# Designing a minibinder against a response regulator domain

The target is a response regulatory domain-containing protein from Hyphomicrobiales, or possibly one domain of it. The site centers on a helix that presents hydrophobic side chains between acidic ones, together with the neighboring loops.

Target sequence: MASLQELNARDIQRPAVLIVEDEPLLRIHAADIVEEAGFIAIEANNADEAVRILENRNDIVLLFTDVQMPGSMDGLKLAHAVRNRWPPIKIVIVSGHLQVAKNDLPHDSRFFGKPFETTKMIAELRALIG

The starting binder has 82 residues and three helices: EERERERRELEEIERLEEILEELLEVLEEEEEGGEPSEESRRLLRRRRRLFGTDDDEWFKRIVRRLLSRLRRRRYYYYYYHQ

Predicted complex (target, then binder):
Amino acid sequence: MASLQELNARDIQRPAVLIVEDEPLLRIHAADIVEEAGFIAIEANNADEAVRILENRNDIVLLFTDVQMPGSMDGLKLAHAVRNRWPPIKIVIVSGHLQVAKNDLPHDSRFFGKPFETTKMIAELRALIG
Amino acid sequence: EERERERRELEEIERLEEILEELLEVLEEEEEGGEPSEESRRLLRRRRRLFGTDDDEWFKRIVRRLLSRLRRRRYYYYYYHQ
Repeated sequence: MASLQELNARDIQRPAVLIVEDEPLLRIHAADIVEEAGFIAIEANNADEAVRILENRNDIVLLFTDVQMPGSMDGLKLAHAVRNRWPPIKIVIVSGHLQVAKNDLPHDSRFFGKPFETTKMIAELRALIG
Repeated sequence: EERERERRELEEIERLEEILEELLEVLEEEEEGGEPSEESRRLLRRRRRLFGTDDDEWFKRIVRRLLSRLRRRRYYYYYYHQ
């Protein structure tokens, strides 16, 4: 019969990706991509919510955040805070605007412009987490 | 507090479902159905900005996927967040 060791091996914790996006359709689109890549999608619609989630979960391995407007510094501030407070977490930044200078991005973050290929993004998430 | 957030999210999901259903009907029917809602027209205008493309077939495919996901999320809310 199943041993205690076998039950522990079956207790697989799937990695979670934290999605931070204030536009509902874009947030759901990102969640669809994350789940197709094989991960749990956790959604936040602003930086404050994202921080609360990070403080209450230990299974988040990647931050997927959108930086879209010059006044949208919450996304960049969040990315830097995550790099500083949760260093193992990978950081992926997407933007439709080229106003974000690479020097403004956190150390070791990955940046993607829109439109991005869904298949390429899925592969990138798997490579970063996997 | 958290209950109010969950209620707002559910209402948003339901609103988005209605809008996406209307958009799909407009894009698939082409001429019937009358004039789309202002929200649907706004989304059509913003397709390129939001998604980076305004290809009709690509957009219809995305709309169908998002509808399926929204329906599952609404169902999930009814069973786990009441």

All structures and binding outcomes here come from computation, not from experiment.

At the start, binder L16, L20 and L43 gather around target L25, while binder L50 and F51 meet target L26. Binder L66, R69 and L70 lie against target I28. Salt bridges join binder E12, R65, R69 and R73 to target R27, D32, E35 and E43, respectively.

Each variant is made from the best design so far, the incumbent, and compared with it. Substitutions are always in the binder, and residues belong to the binder unless marked as the target's.

## Helix 2 and the surface around target L25

Problem: What is L43F likely to do to binding?

Solution: Likely nothing, by prediction. Leucine at this helix 2 position rests against target L25, and phenylalanine does the same. The larger ring finds no new partner, which may be why it adds nothing. The starting design remains the incumbent.

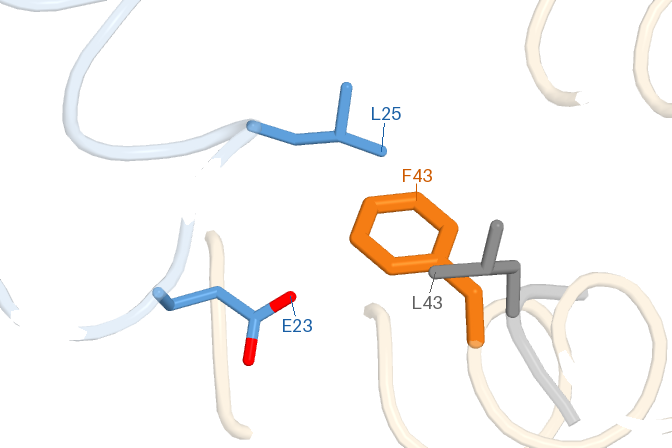
L43F beside target E23 and L25, with the old side chain in gray, the new one in orange and target residues in blue. These views use one predicted model apiece and draw its polar contacts as dashes; the text follows the consensus of the predictions, so the two can differ.

Problem: Suppose L50M is swapped in. Would that be an upgrade for binding?

Solution: No, the prediction is more of a wash. Methionine keeps leucine's contacts with target E23 and L26 and adds a backbone hydrogen bond to target K114. Elsewhere, W58 reaches target P115 and L66 reaches target L25, but L16 leaves target P24 and F51 leaves target H29. These shifts may cancel, and L50 stays.

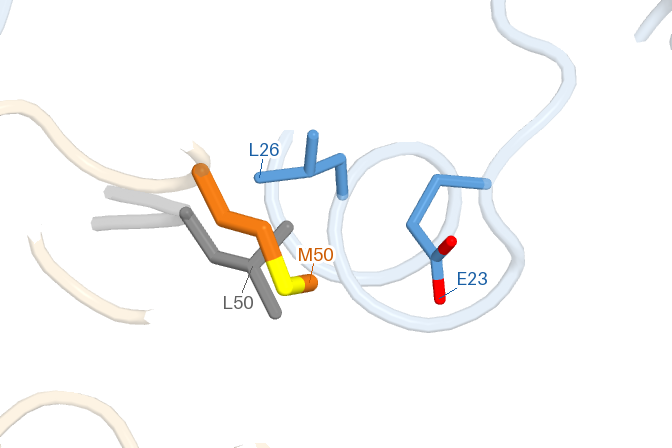
L50M beside target E23 and L26.

Problem: Compare the R47Y+R49F variant with the incumbent: which binds the target more tightly?

Solution: The variant, by a large predicted margin. Neither helix 2 arginine has a steady partner on the target. Y47 now hydrogen-bonds to target E23 and lies against target L25, while F49 just grazes target H97. Tyrosine plausibly suits this spot because it offers a ring to the leucine and a hydroxyl to the nearby carboxylate. The substitutions arrive together, so neither can claim the gain alone, and both enter the new incumbent.

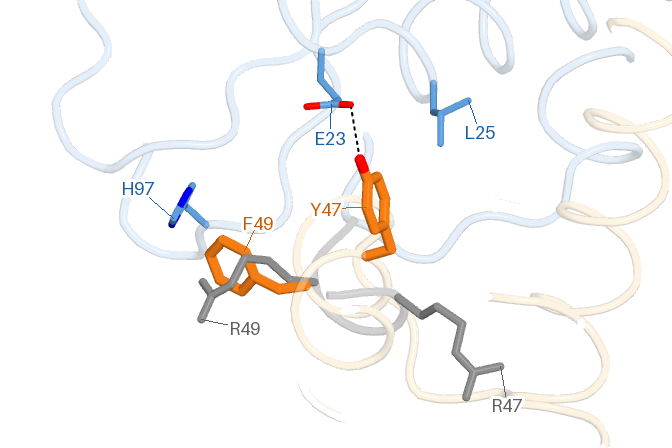
R47Y+R49F with target E23, L25 and H97.

Problem: Does the R45E variant retain less affinity for the target than the incumbent?

Solution: No, its predicted affinity is about the same. Position 45 on helix 2 has no lasting contact with the target under either charge, which probably explains why the reversal is tolerated. W58 loses touch with target H29 at no evident cost. R45 stays.

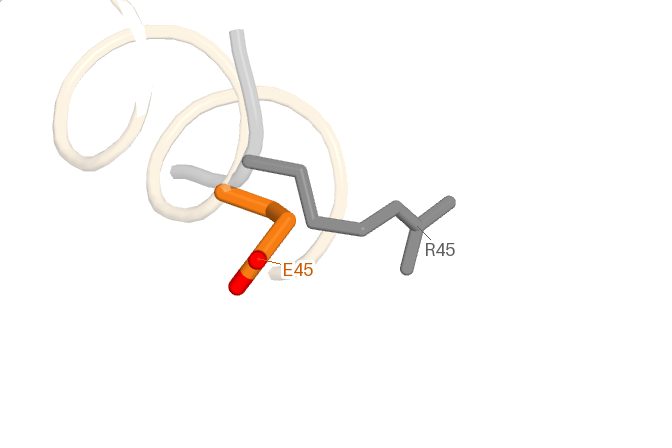
R45E, with no target residue close enough to draw.

## Helix 3 beside target I28 and D32

Problem: What is the call on R69I: keep, cut or indifferent?

Solution: Keep; predicted binding improves. In the incumbent, R69 leans on target D32 and forms salt bridges with target D32 and E35. Isoleucine gives up those bridges and sits against target I28 and D32, while W58 loses contact with target H29. Exposed salt bridges often contribute little because water competes for the charges, so covering hydrophobic target I28 may be the better bargain. The incumbent now carries R47Y+R49F+R69I.

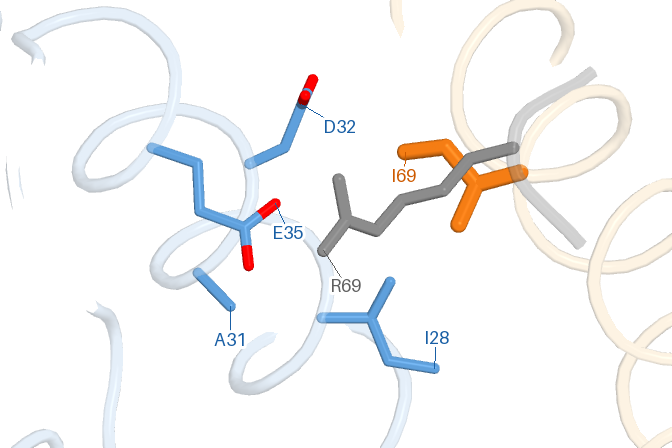
R69I with target I28, A31, D32 and E35.

Problem: What is F49Y+I69V likely to do to binding?

Solution: Likely nothing, as modelled. In the current incumbent, F49 rests on target H97 and makes a backbone hydrogen bond to it, whereas Y49 only brushes it. The shorter V69 keeps target D32 but no longer reaches target I28. R73 picks up that contact, which might compensate. Neither substitution is carried forward.

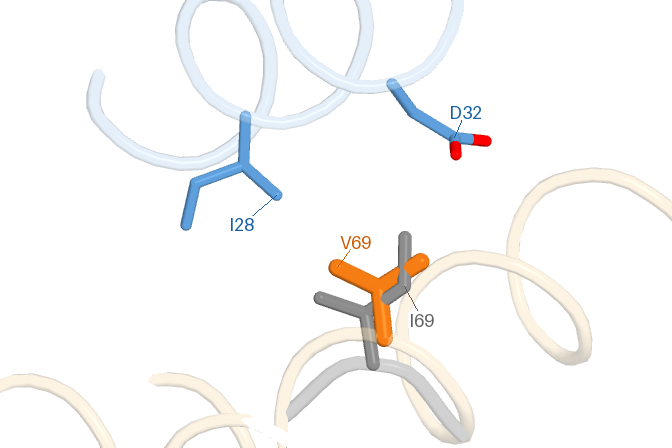
I69V beside target I28 and D32.

## Helix 1 and the binder's outer surface

Problem: Suppose E29A+Y78R is swapped in. Would binding get an upgrade?

Solution: No, it is predicted to be a wash. Position 29 in helix 1 and position 78 in helix 3 have no steady hold on the target before or after. I69 slips off target I28 without an apparent penalty. The incumbent is unchanged.

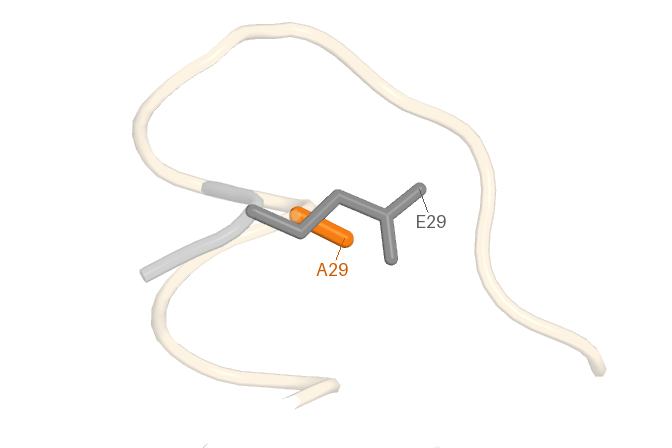
E29A, with no target residue near enough to show.

Problem: Between the E18G variant and the incumbent, which binds more tightly?

Solution: Neither; their predicted binding looks equivalent. Neither glutamate nor glycine engages the target here. Glycine can destabilize a helix, but no cost shows, and no benefit shows from the new contacts of Y47 with target E23 and L50 with target L26. E18 stays.

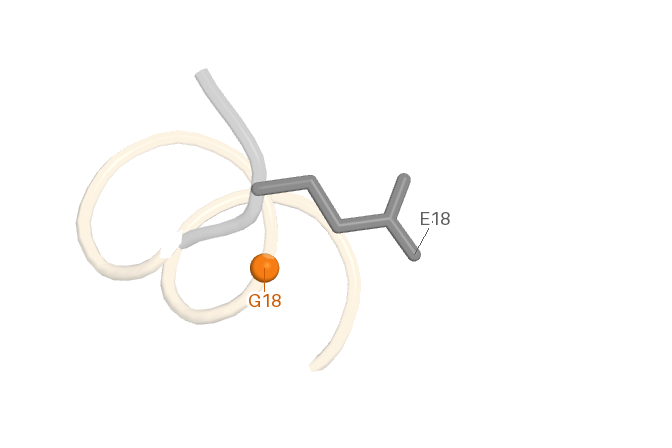
E18G, with no target residue within drawing range.

Problem: Does the L16I variant retain less affinity than the incumbent?

Solution: Yes, it is predicted to retain less. Isoleucine keeps leucine's contacts with target P24 and L25 and also reaches target I28. R46 gains a salt bridge with target E23, while I69 loses target I28. The contacts alone do not explain the decline, although isoleucine branches next to the backbone and may fit less comfortably here or displace I69. L16 stays.

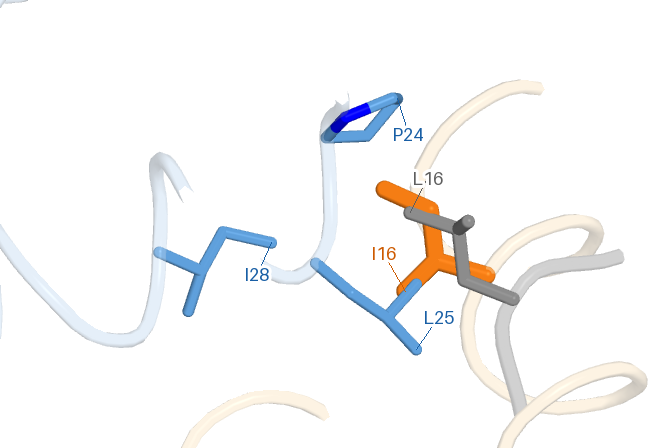
L16I with target P24, L25 and I28.

## In and around the center of the interface

Problem: Keep, cut or indifferent on F49L+L66E?

Solution: Cut; predicted binding worsens sharply. L49 loses the hold that F49 has on target H97. L66 lies across target I28 and H29, whereas E66 touches and hydrogen-bonds to the histidine, abandons the isoleucine and brings a negative charge close to target D32. R65 loses its bridge to target D32 and I69 leaves target I28, although R73 now pairs with target D32, and R46 and Y47 gain contacts with target E23. Repulsion and lost hydrophobic cover are plausible causes, but the two substitutions cannot be separated.

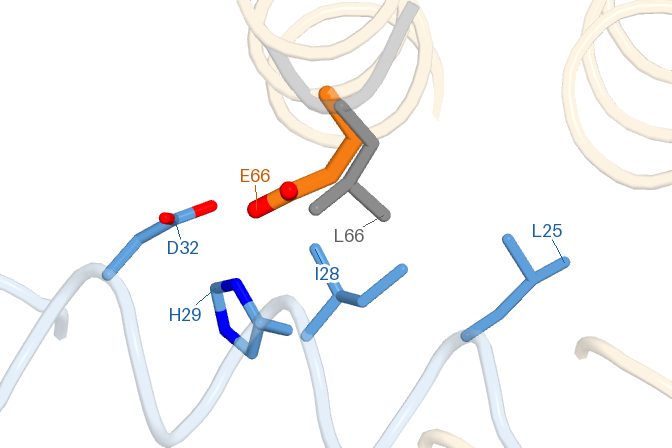
L66E among target L25, I28, H29 and D32.

Problem: What is L24I likely to do to binding?

Solution: Likely nothing, according to the prediction. This helix 1 position makes no stable contact with the target as leucine or isoleucine, which may be why it accepts an exchange that position 16 does not. A salt bridge between R46 and target E23 appears without evident benefit. L24 stays.

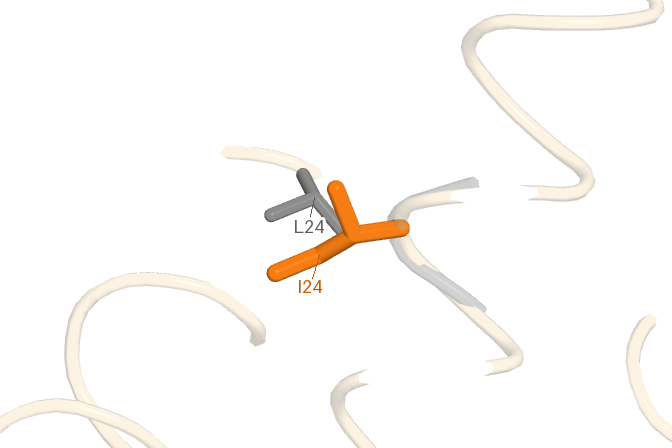
L24I, with no target residue close enough to appear.

Problem: Suppose L16I+G52F is swapped in. Would that be an upgrade?

Solution: No, it is a large predicted downgrade. I16 again adds target I28 to its contacts as I69 loses it. In the loop after helix 2, G52 only skims target K114 and P115, whereas F52 presses against target Q68, G96 and K114. E12 and R46 gain salt bridges to target R27 and E23, respectively.

Because L16I alone costs less, G52F appears to add harm in this pairing despite its new contacts. The loop may need glycine's small size or backbone freedom. Both substitutions are dropped.

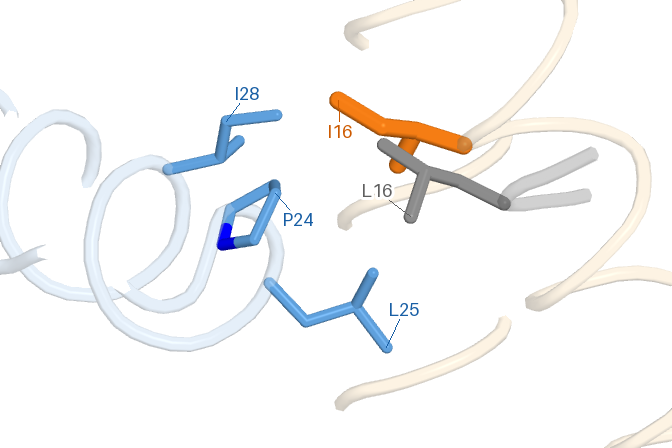
L16I beside target P24, L25 and I28.

Problem: Compare the F51L variant with the incumbent: which binds more tightly?

Solution: The incumbent, by a wide predicted margin. F51 on helix 2 spans target L25, L26 and H29, but leucine reaches only target L26. I69 and L70 also lose target I28, and new contacts from R46, Y47 and L50 around target E23 and L26 do not make up the difference. Hydrophobicity alone seems insufficient here: the ring's breadth probably helps seat the binder along the target helix. F51 stays.

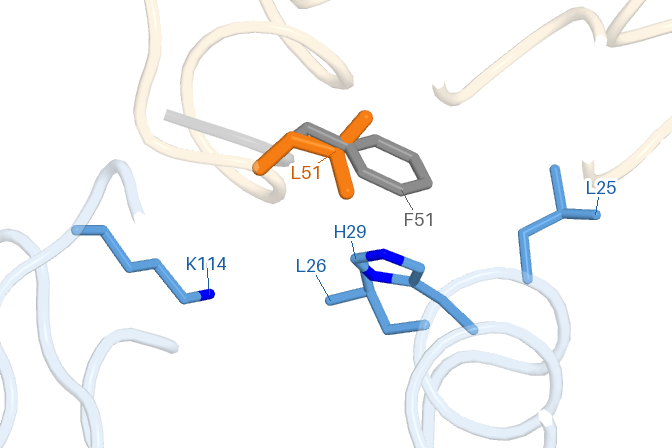
F51L with target L25, L26, H29 and K114.

Problem: Does the L50M+L66K variant retain less affinity than the incumbent?

Solution: Yes, far less, as predicted. K66 keeps leucine's contacts with target I28 and H29, adding a hydrogen bond to the histidine and a salt bridge to target D32. M50 keeps target E23 and gains target L26 but loses the backbone hydrogen bond to target K114. F51 leaves target L26, and F49 reaches target P115.

L50M is neutral in the starting design, so suspicion falls on lysine, whose charge may be costly to bury even beside a partner. The background has since changed, however, and methionine could contribute. Neither is kept.

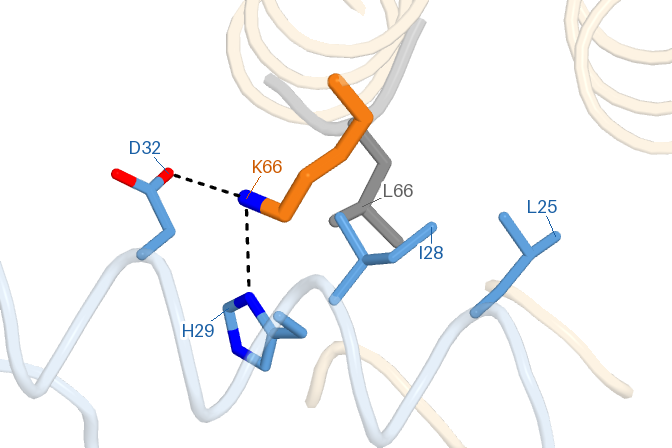
L66K among target L25, I28, H29 and D32.

Problem: What is the call on I62V: keep, cut or indifferent?

Solution: Indifferent; predicted binding is flat. Both side chains meet target H29 from helix 3, so isoleucine's extra methyl group appears dispensable. The incumbent retains I62.

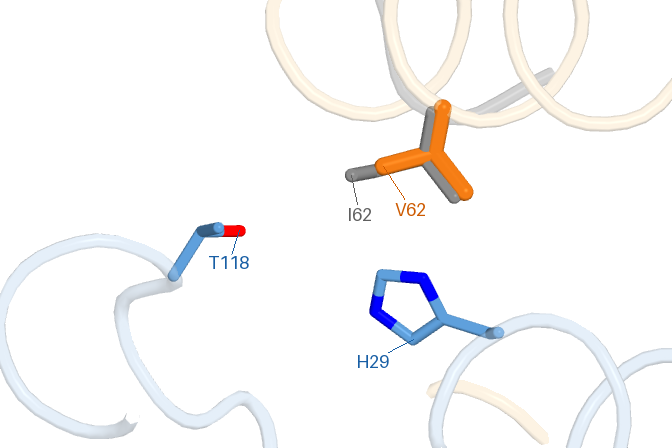
I62V beside target H29 and T118.

Problem: What is F49G+L66Q likely to do to binding?

Solution: Likely diminish it, as modelled. G49 gives up target H97. Q66 keeps target I28 and trades target H29 for target L25, hydrogen-bonding to that residue's backbone. Y47 loses its hydrogen bond to target E23. A neutral amide may be easier to bury than a charge, which would fit a milder loss than in the E66 and K66 variants, but the accompanying substitutions cloud the comparison. The incumbent stands.

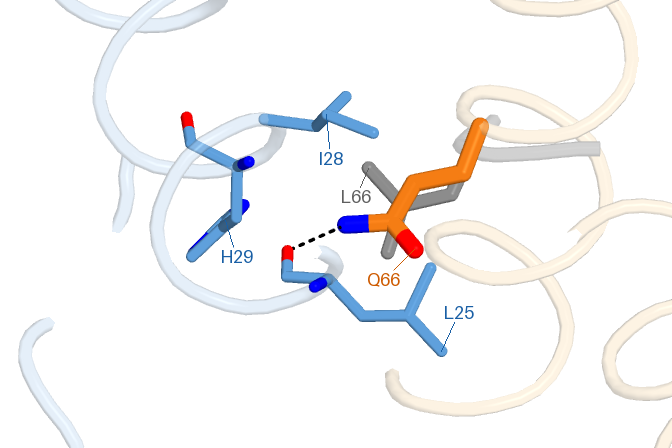
L66Q with target L25, I28 and H29.

## The loops and the periphery

Problem: Suppose H81L is swapped in. Would that be an upgrade for binding?

Solution: No, the computed result is a wash. Position 81 lies in the binder's tail, where neither histidine nor leucine settles on the target, so the added hydrophobic surface has no partner there. H81 stays.

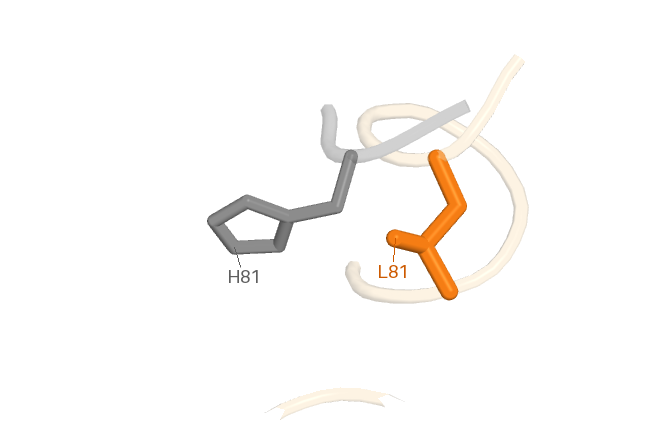
H81L, with no target residue near enough to draw.

Problem: Set the S37N+R46E variant against the incumbent: which binds more tightly?

Solution: Neither; they are predicted to be equivalent. Position 37, in the loop before helix 2, and position 46, within that helix, lack steady target contacts in both designs. R46 pairs with target E23 in some other variants, but the tolerated charge reversal suggests that the incumbent does not depend on this. Neither substitution is adopted.

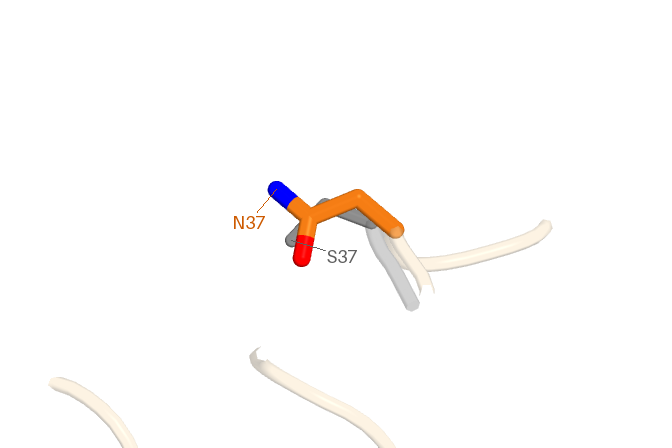
S37N, with no target residue close enough to show.

Problem: Does the E22T variant retain less affinity than the incumbent?

Solution: No, it is expected to retain about the same. Neither glutamate nor threonine at this helix 1 position holds on to the target, so removing the charge takes no contact away. E22 stays.

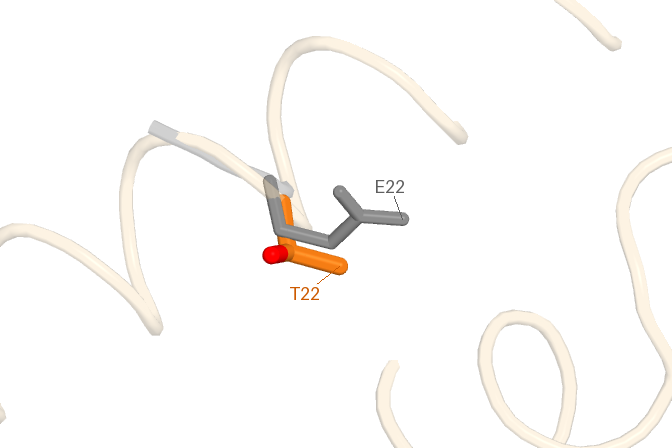
E22T, with no target residue within drawing range.

## The whole interface

The best design overall carries R47Y+R49F+R69I. It is predicted to bind far better than the starting design, and its interface is modelled with confidence.

Final sequence: EERERERRELEEIERLEEILEELLEVLEEEEEGGEPSEESRRLLRRYRFLFGTDDDEWFKRIVRRLLSILRRRRYYYYYYHQ

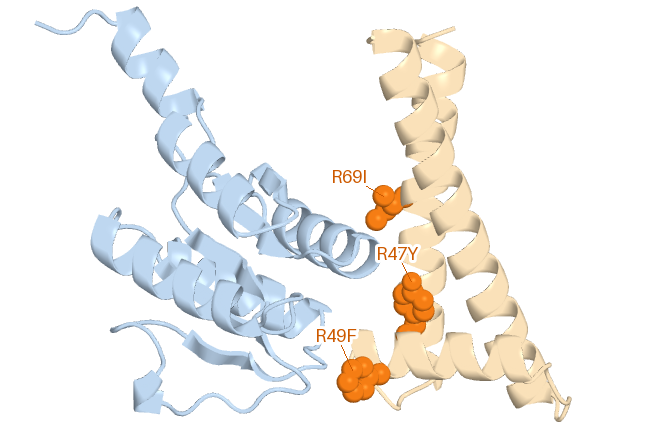
The whole final complex, with the target in pale blue, the binder in pale orange and the side chains that differ from the start as orange spheres.

The predictions favor continuous hydrophobic cover over target P24, L25, L26, I28 and H29, supplied by L16 and L20 in helix 1, F51 in helix 2, and I62, L66, I69 and L70 in helix 3. Shape matters as well: they prefer leucine to isoleucine at 16 and strongly prefer phenylalanine to leucine at 51, while accepting valine at 62. At 69, isoleucine is favored over a salt-bridging arginine.

Around this core, the predictions favor aromatic residues at 47 and 49, taken as a pair, with Y47 hydrogen-bonding to target E23 and F49 meeting target H97. L50 links target E23 and K114, T53 and W58 rest on target P115, and R65 supplies a positive charge for target D32.

The predictions disfavor the variants with a charged or polar side chain at 66 or a bulky ring in place of G52, although those substitutions appear only alongside others. Changes at positions that remain away from the target make little predicted difference, and an extra hydrogen bond or salt bridge does not by itself signal better predicted binding.